# Minibinder replacements against a Vibrio cholerae GIN domain-containing protein

The target is a GIN domain-containing protein from Vibrio cholerae.

Target sequence: MNGSLNHLILNGDQKVDVTELSAKYFEITVNGIAKASLTGQVAFFNASLNGLAELDAANLKSEDGRVEVNGAGIAKLNVSSELNARVNGSGSVEYLGTPVNLKTEVNGSGSITSVP

Starting binder sequence: SLTVTIDIVDGGNDILIKVGDNELLLEDPKFVIITANGDGTLTILVSDSDDEDSDFEEYTLPASDSSSN

All structures and binding outcomes here are computed predictions, not measurements.

## The binder's first strand and its surroundings

Candidate 1, the T3->F + I8->L + I15->V variant, is a keeper, predicted to bind far better than the starting design. On the binder's first strand, F3 lies against target K15, which threonine only grazed; a ring plausibly covers the lysine's hydrocarbon stem better. Binder L8 loses a backbone hydrogen bond to target T19 but reaches L21 as well as E20. On the second strand, V15 stays against target L5.

The pose shifts too: binder I6 trades target L5 for L8 and V16, and binder K30 gains a backbone bond to target N6. No replacement can be credited alone. All three carry forward into the template, the best design so far.

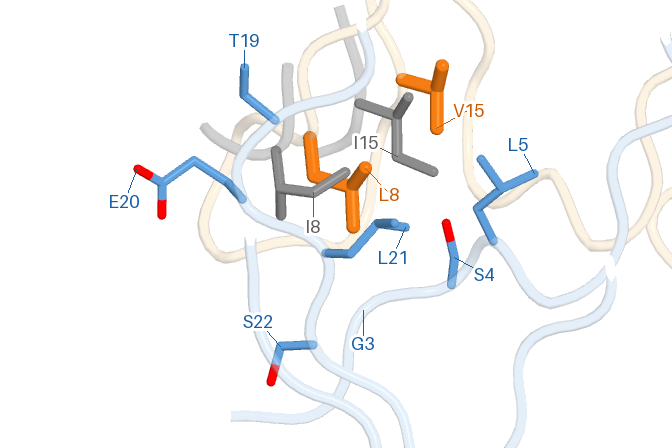
I8->L and I15->V near target L5, T19, E20 and L21, with old side chains gray, new ones orange and target residues blue. Here and below, any dashes link polar atoms that lie close in one sampled model; a bond that most other predictions lack is treated as absent in the text.

Candidate 2 is E27->K + D65->S, and its modelled complex is about as tight as the template's. Binder position 27, on the third strand, and position 65, in a loop, have no lasting contact with the target before or after. That may be why even a charge reversal is tolerated. The template stands.

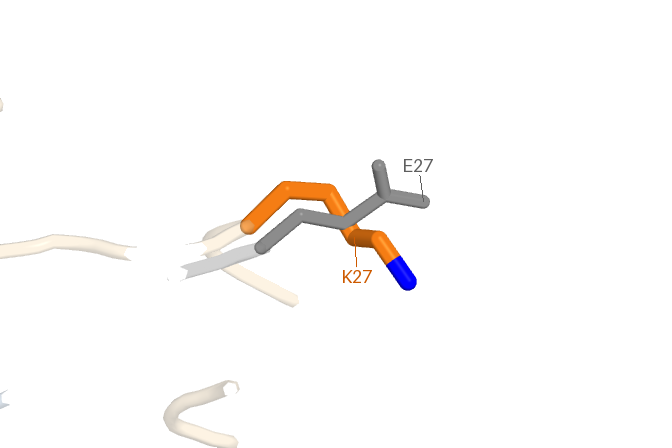
E27->K, with no target residue near enough to draw.

As a result of L2->Y + G11->E, predicted affinity falls sharply in candidate 3. Binder Y2 keeps leucine's backbone bond to target K15, and loop residue E11 only brushes target M1, as glycine did. These contacts do not explain the loss, though the loop may need glycine's flexibility.

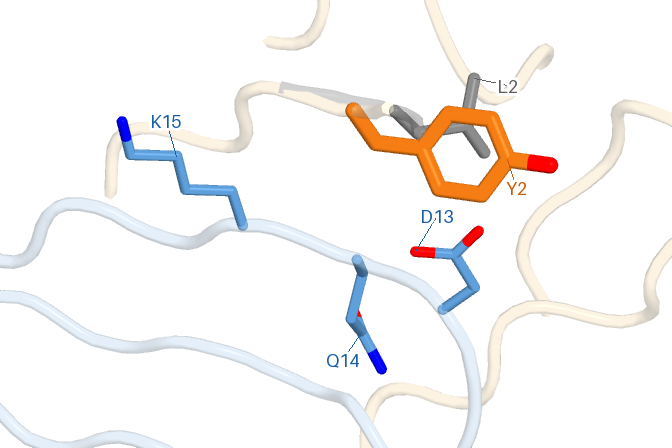
L2->Y beside target D13, Q14 and K15.

## The two pairing strands

Carrying F31->N + I34->W, candidate 4 is expected to bind far worse than the template. On the template's fourth strand, F31 rests on target H7 and I9, while I34 sits against target L8, L10 and Q14 and pairs its backbone with I9 and N11. The variant cannot be placed reliably. Lost aromatic cover at 31, crowding by tryptophan at 34, or both could be responsible.

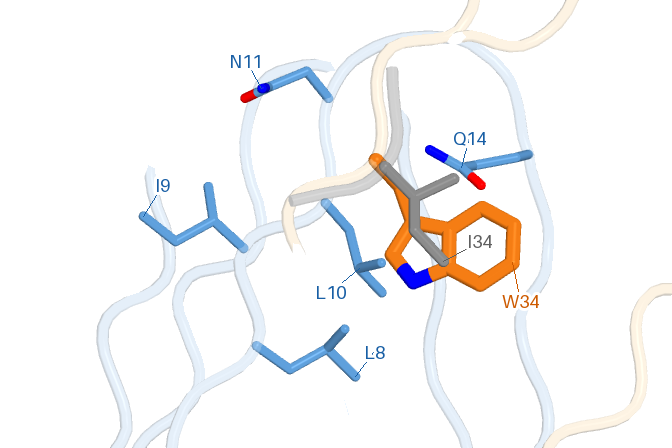
I34->W laid onto the earlier design's pose, near target L8, L10 and Q14.

In candidate 5, V4->E + L8->Q appears detrimental to predicted binding. In the template, binder V4 lies on target V16 and pairs with the backbone of K15 and D17, while binder L8 meets target E20 and L21. Neither new residue holds a stable contact, and the binder adopts a different pose. Polar side chains probably suit these largely nonpolar sites poorly.

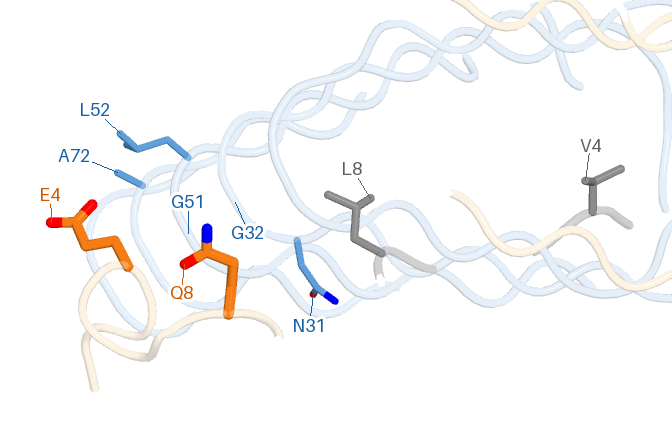
V4->E and L8->Q, with the old binder laid onto the new pose near target N31, G32, G51, L52 and A72.

Candidate 6, I6->T + P29->L + F31->Q, comes out likely far looser than the template in the prediction. Binder I6 normally nestles among target L8, V16 and V18, binder P29 makes backbone bonds to target S4 and L5, and binder F31 covers target H7 and I9. No dependable pose emerges. Both strands lose hydrophobic surface while a loop loses proline's rigidity, and any of these may contribute.

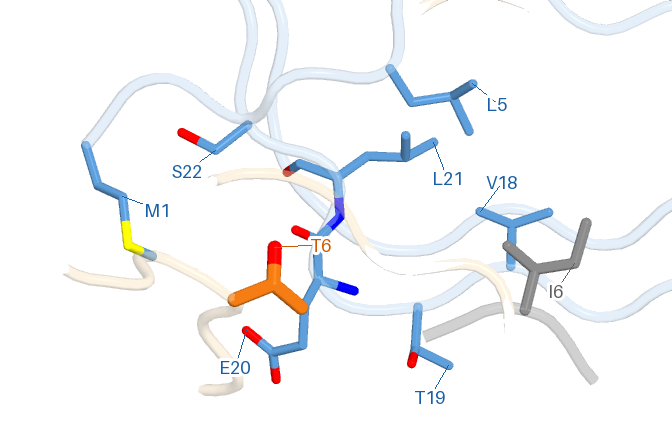
I6->T laid onto the earlier design's pose, near target L5, V18 and T19.

Candidate 7, the D28->P + I34->V variant, is one to drop, with much weaker computed binding. Binder D28 only skims target S4, whereas P28 leans on target G3. Binder V34 retains the backbone bonds and the contacts with target L10 and Q14, but no longer reaches target L8. Either that gap or proline's constraint on the loop could matter.

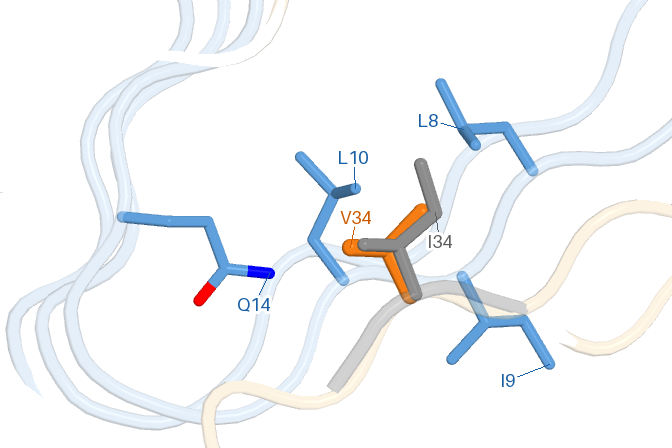
I34->V beside target L8, I9, L10 and Q14.

## Behind and around the pairing strands

Candidate 8 is V19->L + D65->S, and its complex is predicted to be tighter than the template's. Neither binder position touches the target steadily, before or after, so contacts offer no explanation. D65->S was also part of the neutral candidate 2, which hints at an internal effect of L19 on the second strand, but V19->L is not tested alone. Both replacements enter the template.

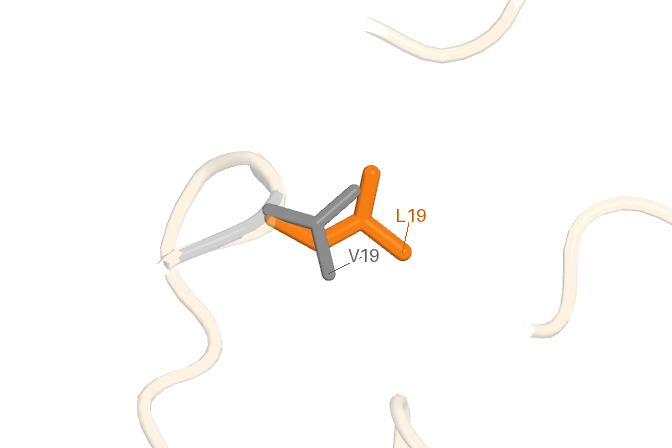
V19->L, with no target residue close enough to show.

As a result of F3->R + P29->H + T35->N, modelled affinity decreases in candidate 9. Binder R3 still lies along target K15 and turns phenylalanine's contact with target D17 into a salt bridge. However, binder H29 loses proline's backbone bonds to target S4 and L5, and binder N35 keeps a hydrogen bond to target N11 without threonine's packing. Binder S1 also stops hydrogen bonding to target D13. The new charge pair apparently cannot offset these changes.

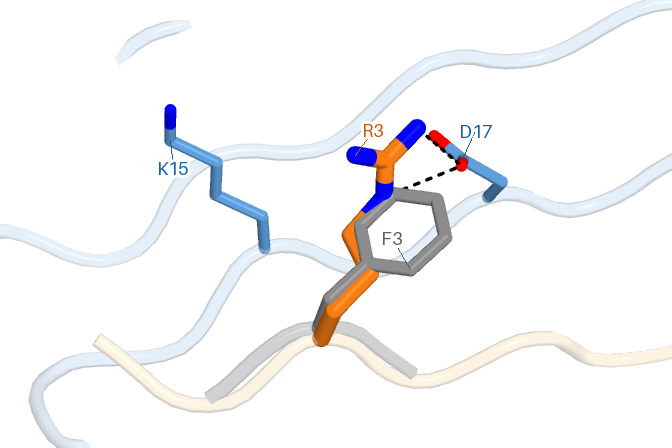
F3->R beside target K15 and D17.

Carrying S1->N + L42->T + D50->N, candidate 10 is predicted to bind much worse than the template. Binder N1 loses serine's hydrogen bond to target D13, and fifth-strand T42 loses leucine's faint contact with target Q14. Loop residue N50 engages target H7 just as aspartate did. Backbone bonds from binder L2 to target D13 and from binder P29 to target S4 also disappear, suggesting that both ends of the interface loosen.

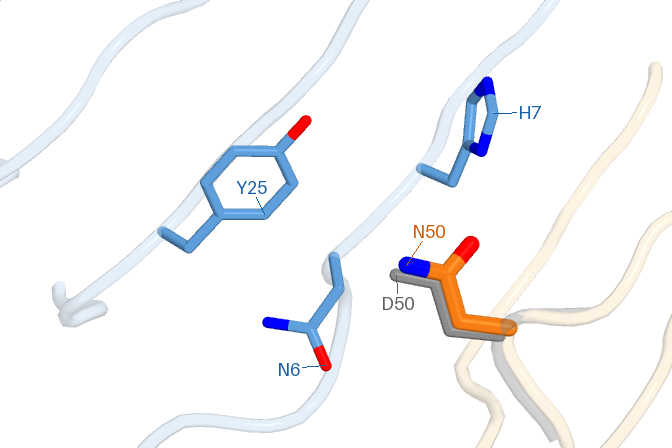
D50->N near target N6, H7 and Y25.

## The target's N-terminal stretch and the L21 patch

In candidate 11, K30->L + I33->V + D50->P appears highly detrimental to computed binding. Binder K30 pairs its backbone with target N6 and H7, whereas L30 lies against target M1. Binder position 33 moves from target I9 to H7, and P50 gives up aspartate's hydrogen bond and packing with that histidine. The pose shifts, and binder V32 now pairs with target N6, as in the starting design. The fourth strand seems to slip into a less favorable alignment.

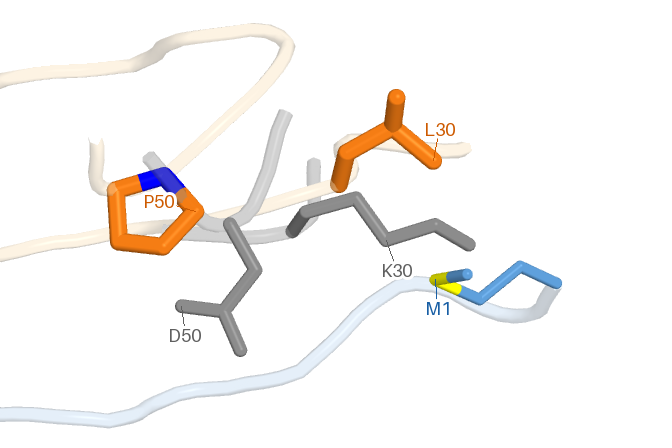
K30->L and D50->P, with the old binder laid onto the new pose and target M1 drawn.

For candidate 12, V32->S + L42->E, the predicted outcome is a binder far looser than the template. Binder V32 normally fits against target L5 and L8 while pairing with H7 and I9; binder L42 only grazes target Q14. The variant finds no trustworthy pose. Serine probably covers the two leucines poorly, and a charge at 42 may disturb the binder's own fold.

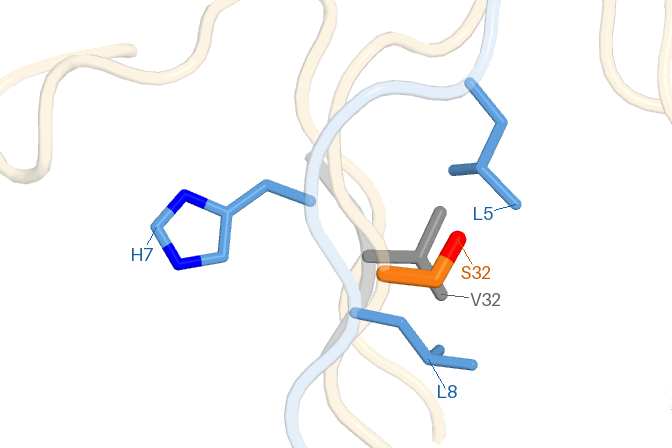
V32->S laid onto the earlier design's pose, beside target L5, H7 and L8.

Candidate 13, the L8->F + D14->S + F31->L variant, is dropped, as it is expected to bind worse. Binder F8 extends leucine's contact with target L21 to L5 and V18. Binder S14 loses a marginal touch on target S4, and L31 still covers target H7 and I9. The contacts do not readily explain the decline; touching more residues is no guarantee of a better fit.

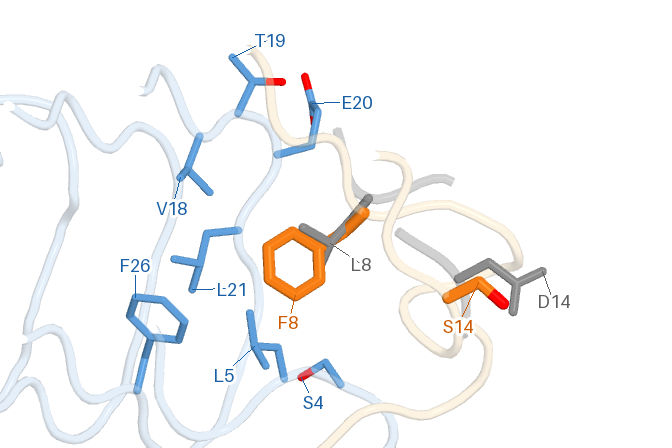
L8->F and D14->S near target S4, L5, V18 and L21.

Candidate 14 is D7->Y + L8->E, and its modelled complex is far less tight than the template's. In the template, binder D7 hydrogen bonds to target T19 and binder L8 rests on target L21. The variant's placement is too uncertain to assign contacts. Tyrosine may fail to reproduce the short polar link, while glutamate would bring a charge to a nonpolar neighbor.

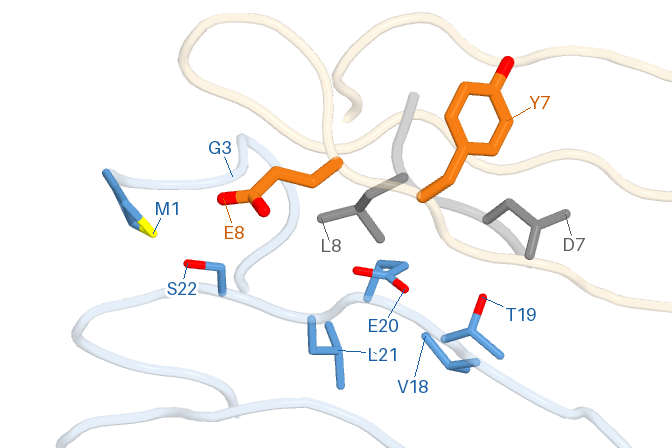
D7->Y and L8->E laid onto the earlier design's pose, near target V18, T19, E20 and L21.

As a result of V15->I + E23->T, computed affinity drops steeply in candidate 15. Binder I15 touches target S4 in addition to valine's partner L5, while third-strand position 23 stays out of contact. The pose shifts: binder G12 and N13 lose backbone bonds to target S4, binder P29 loses its bond to target L5, and binder V32 again pairs with target N6. Restoring the larger isoleucine may encourage the starting alignment, although E23->T cannot be excluded.

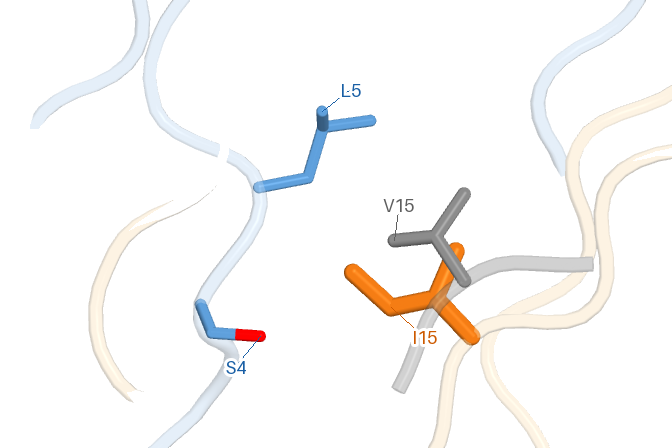
V15->I beside target S4 and L5.

## Along the binder's fourth strand

Carrying T5->S + I34->T + A36->M, candidate 16 is predicted to bind much like the template. Binder position 5 remains barely within reach of target D17, and M36 keeps alanine's contacts with target N11 through Q14. Binder T34 loses packing against target L8 and L10, but keeps its backbone bonds and adds a hydrogen bond to Q14. Binder L8 also gains contacts with target L5, T19 and E20. Gains and losses may cancel, and the template is unchanged.

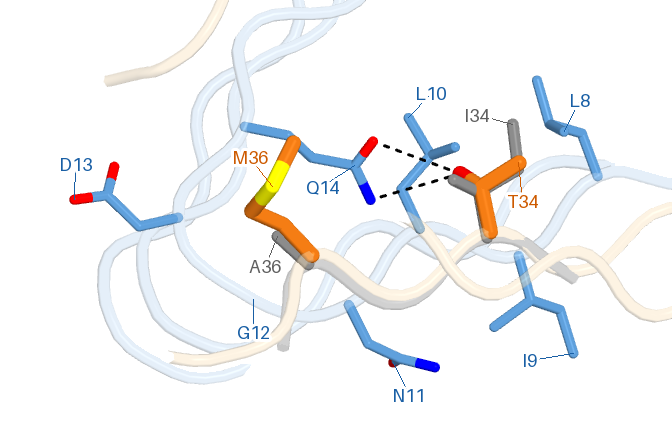
I34->T and A36->M along target L8 through Q14.

In candidate 17, V4->K + I34->R + D50->E appears severely detrimental to modelled binding. The template sets V4 against target V16, I34 against target L8 and L10, and D50 against target H7. No reliable arrangement is found for the variant. Long, charged side chains at the two hydrophobic sites are a plausible cause, though the longer acid at 50 may contribute.

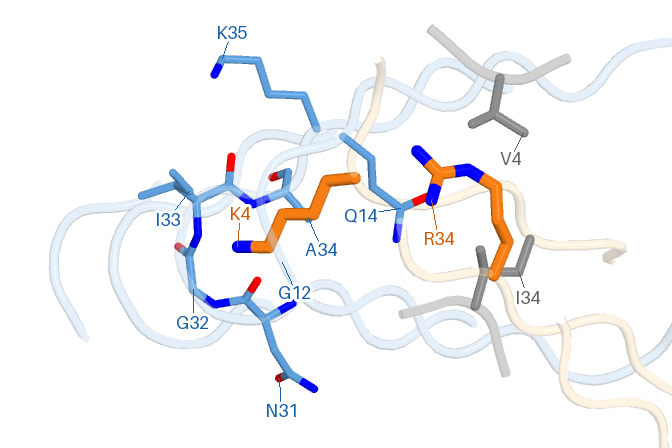
V4->K and I34->R laid onto the earlier design's pose, near target G12, Q14 and N31 through K35.

Candidate 18, K30->L + F31->K, is computed as likely looser than the template. Binder L30 preserves the backbone bonds to target N6 and H7 and adds packing on N6, so leucine here need not cause the slip seen in candidate 11. Binder K31 keeps target I9 but loses H7. Removing the ring from beside that histidine may account for the decline.

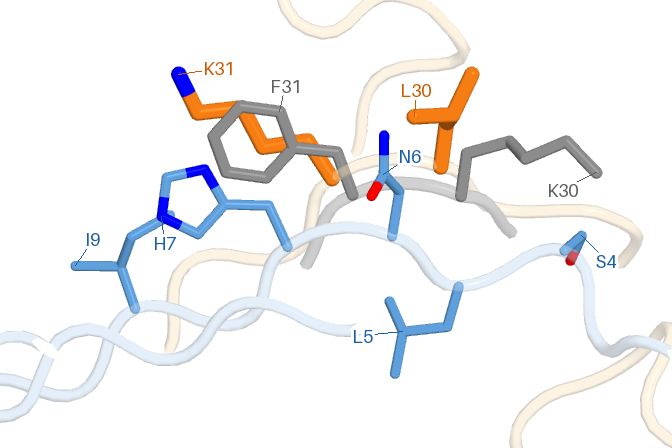
K30->L and F31->K near target N6, H7 and I9.

Candidate 19, the F31->Y + L42->F variant, is a drop, predicted to bind far worse. The pose is different: binder position 31 leaves target H7 and I9 for K15 and D17, hydrogen bonding to the latter, and binder position 42 grazes target L21 instead of Q14. The added hydroxyl or the extra bulk at 42 may disfavor the template's arrangement.

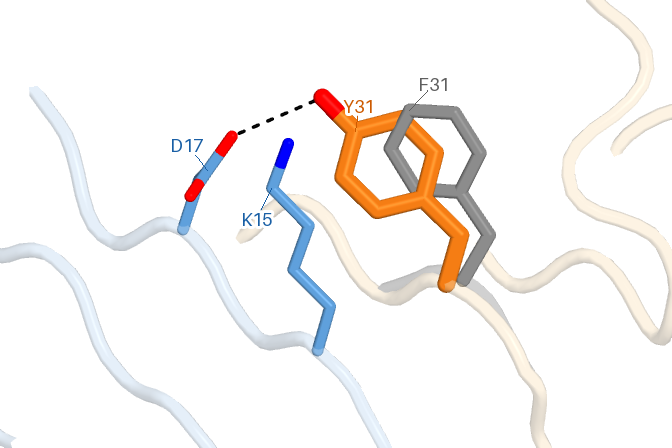
F31->Y, with the old binder laid onto the new pose beside target K15 and D17.

## The whole interface

The best design overall is candidate 8, which carries T3->F + I8->L + I15->V + V19->L + D65->S. It is predicted to bind far better than the start, and its interface is modelled with confidence.

Final binder sequence: SLFVTIDLVDGGNDVLIKLGDNELLLEDPKFVIITANGDGTLTILVSDSDDEDSDFEEYTLPASSSSSN

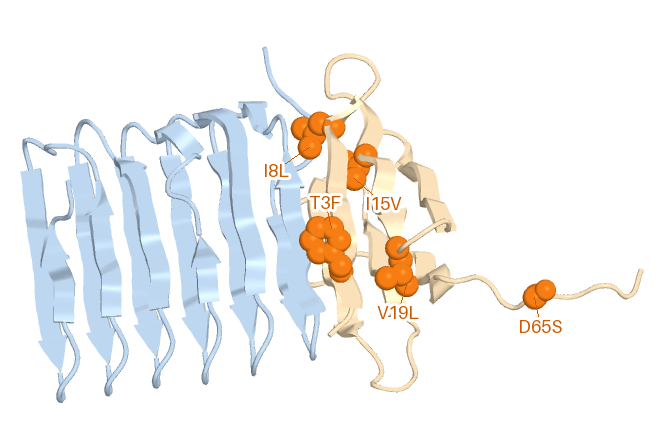
The final complex, with the target pale blue, the binder pale orange and side chains that differ from the start as orange spheres.

The predictions favor a binder that pairs backbones with two target strands. Binder L2, V4 and I6 run along target D13 to T19, while binder K30, V32, I34 and A36 run along target N6 to N11. Binder G12, N13 and P29 hold the target's S4 and L5.

Between the strands, the favored side chains are aliphatic: binder V4, I6, L8, V15, V32 and I34 cover the target's leucines and valines. Threonine at 34 is tolerated in one combination, where it bonds to target Q14. On the flanks, the predictions favor phenylalanine at binder 3, over target K15 and D17, and at 31, over target H7 and I9; every candidate that replaces F31 fares worse. Short polar binder residues S1, D7, T35 and D50 supply hydrogen bonds to target D13, T19, N11 and H7, respectively.

Because the replacements come in groups, each single-position preference is an inference. With that caution, the predictions favor keeping P29, V15 and L19, and avoiding charged or polar side chains at binder 4, 6, 8 and 32, bulky or charged ones at 34, and changes that slide the fourth strand out of alignment.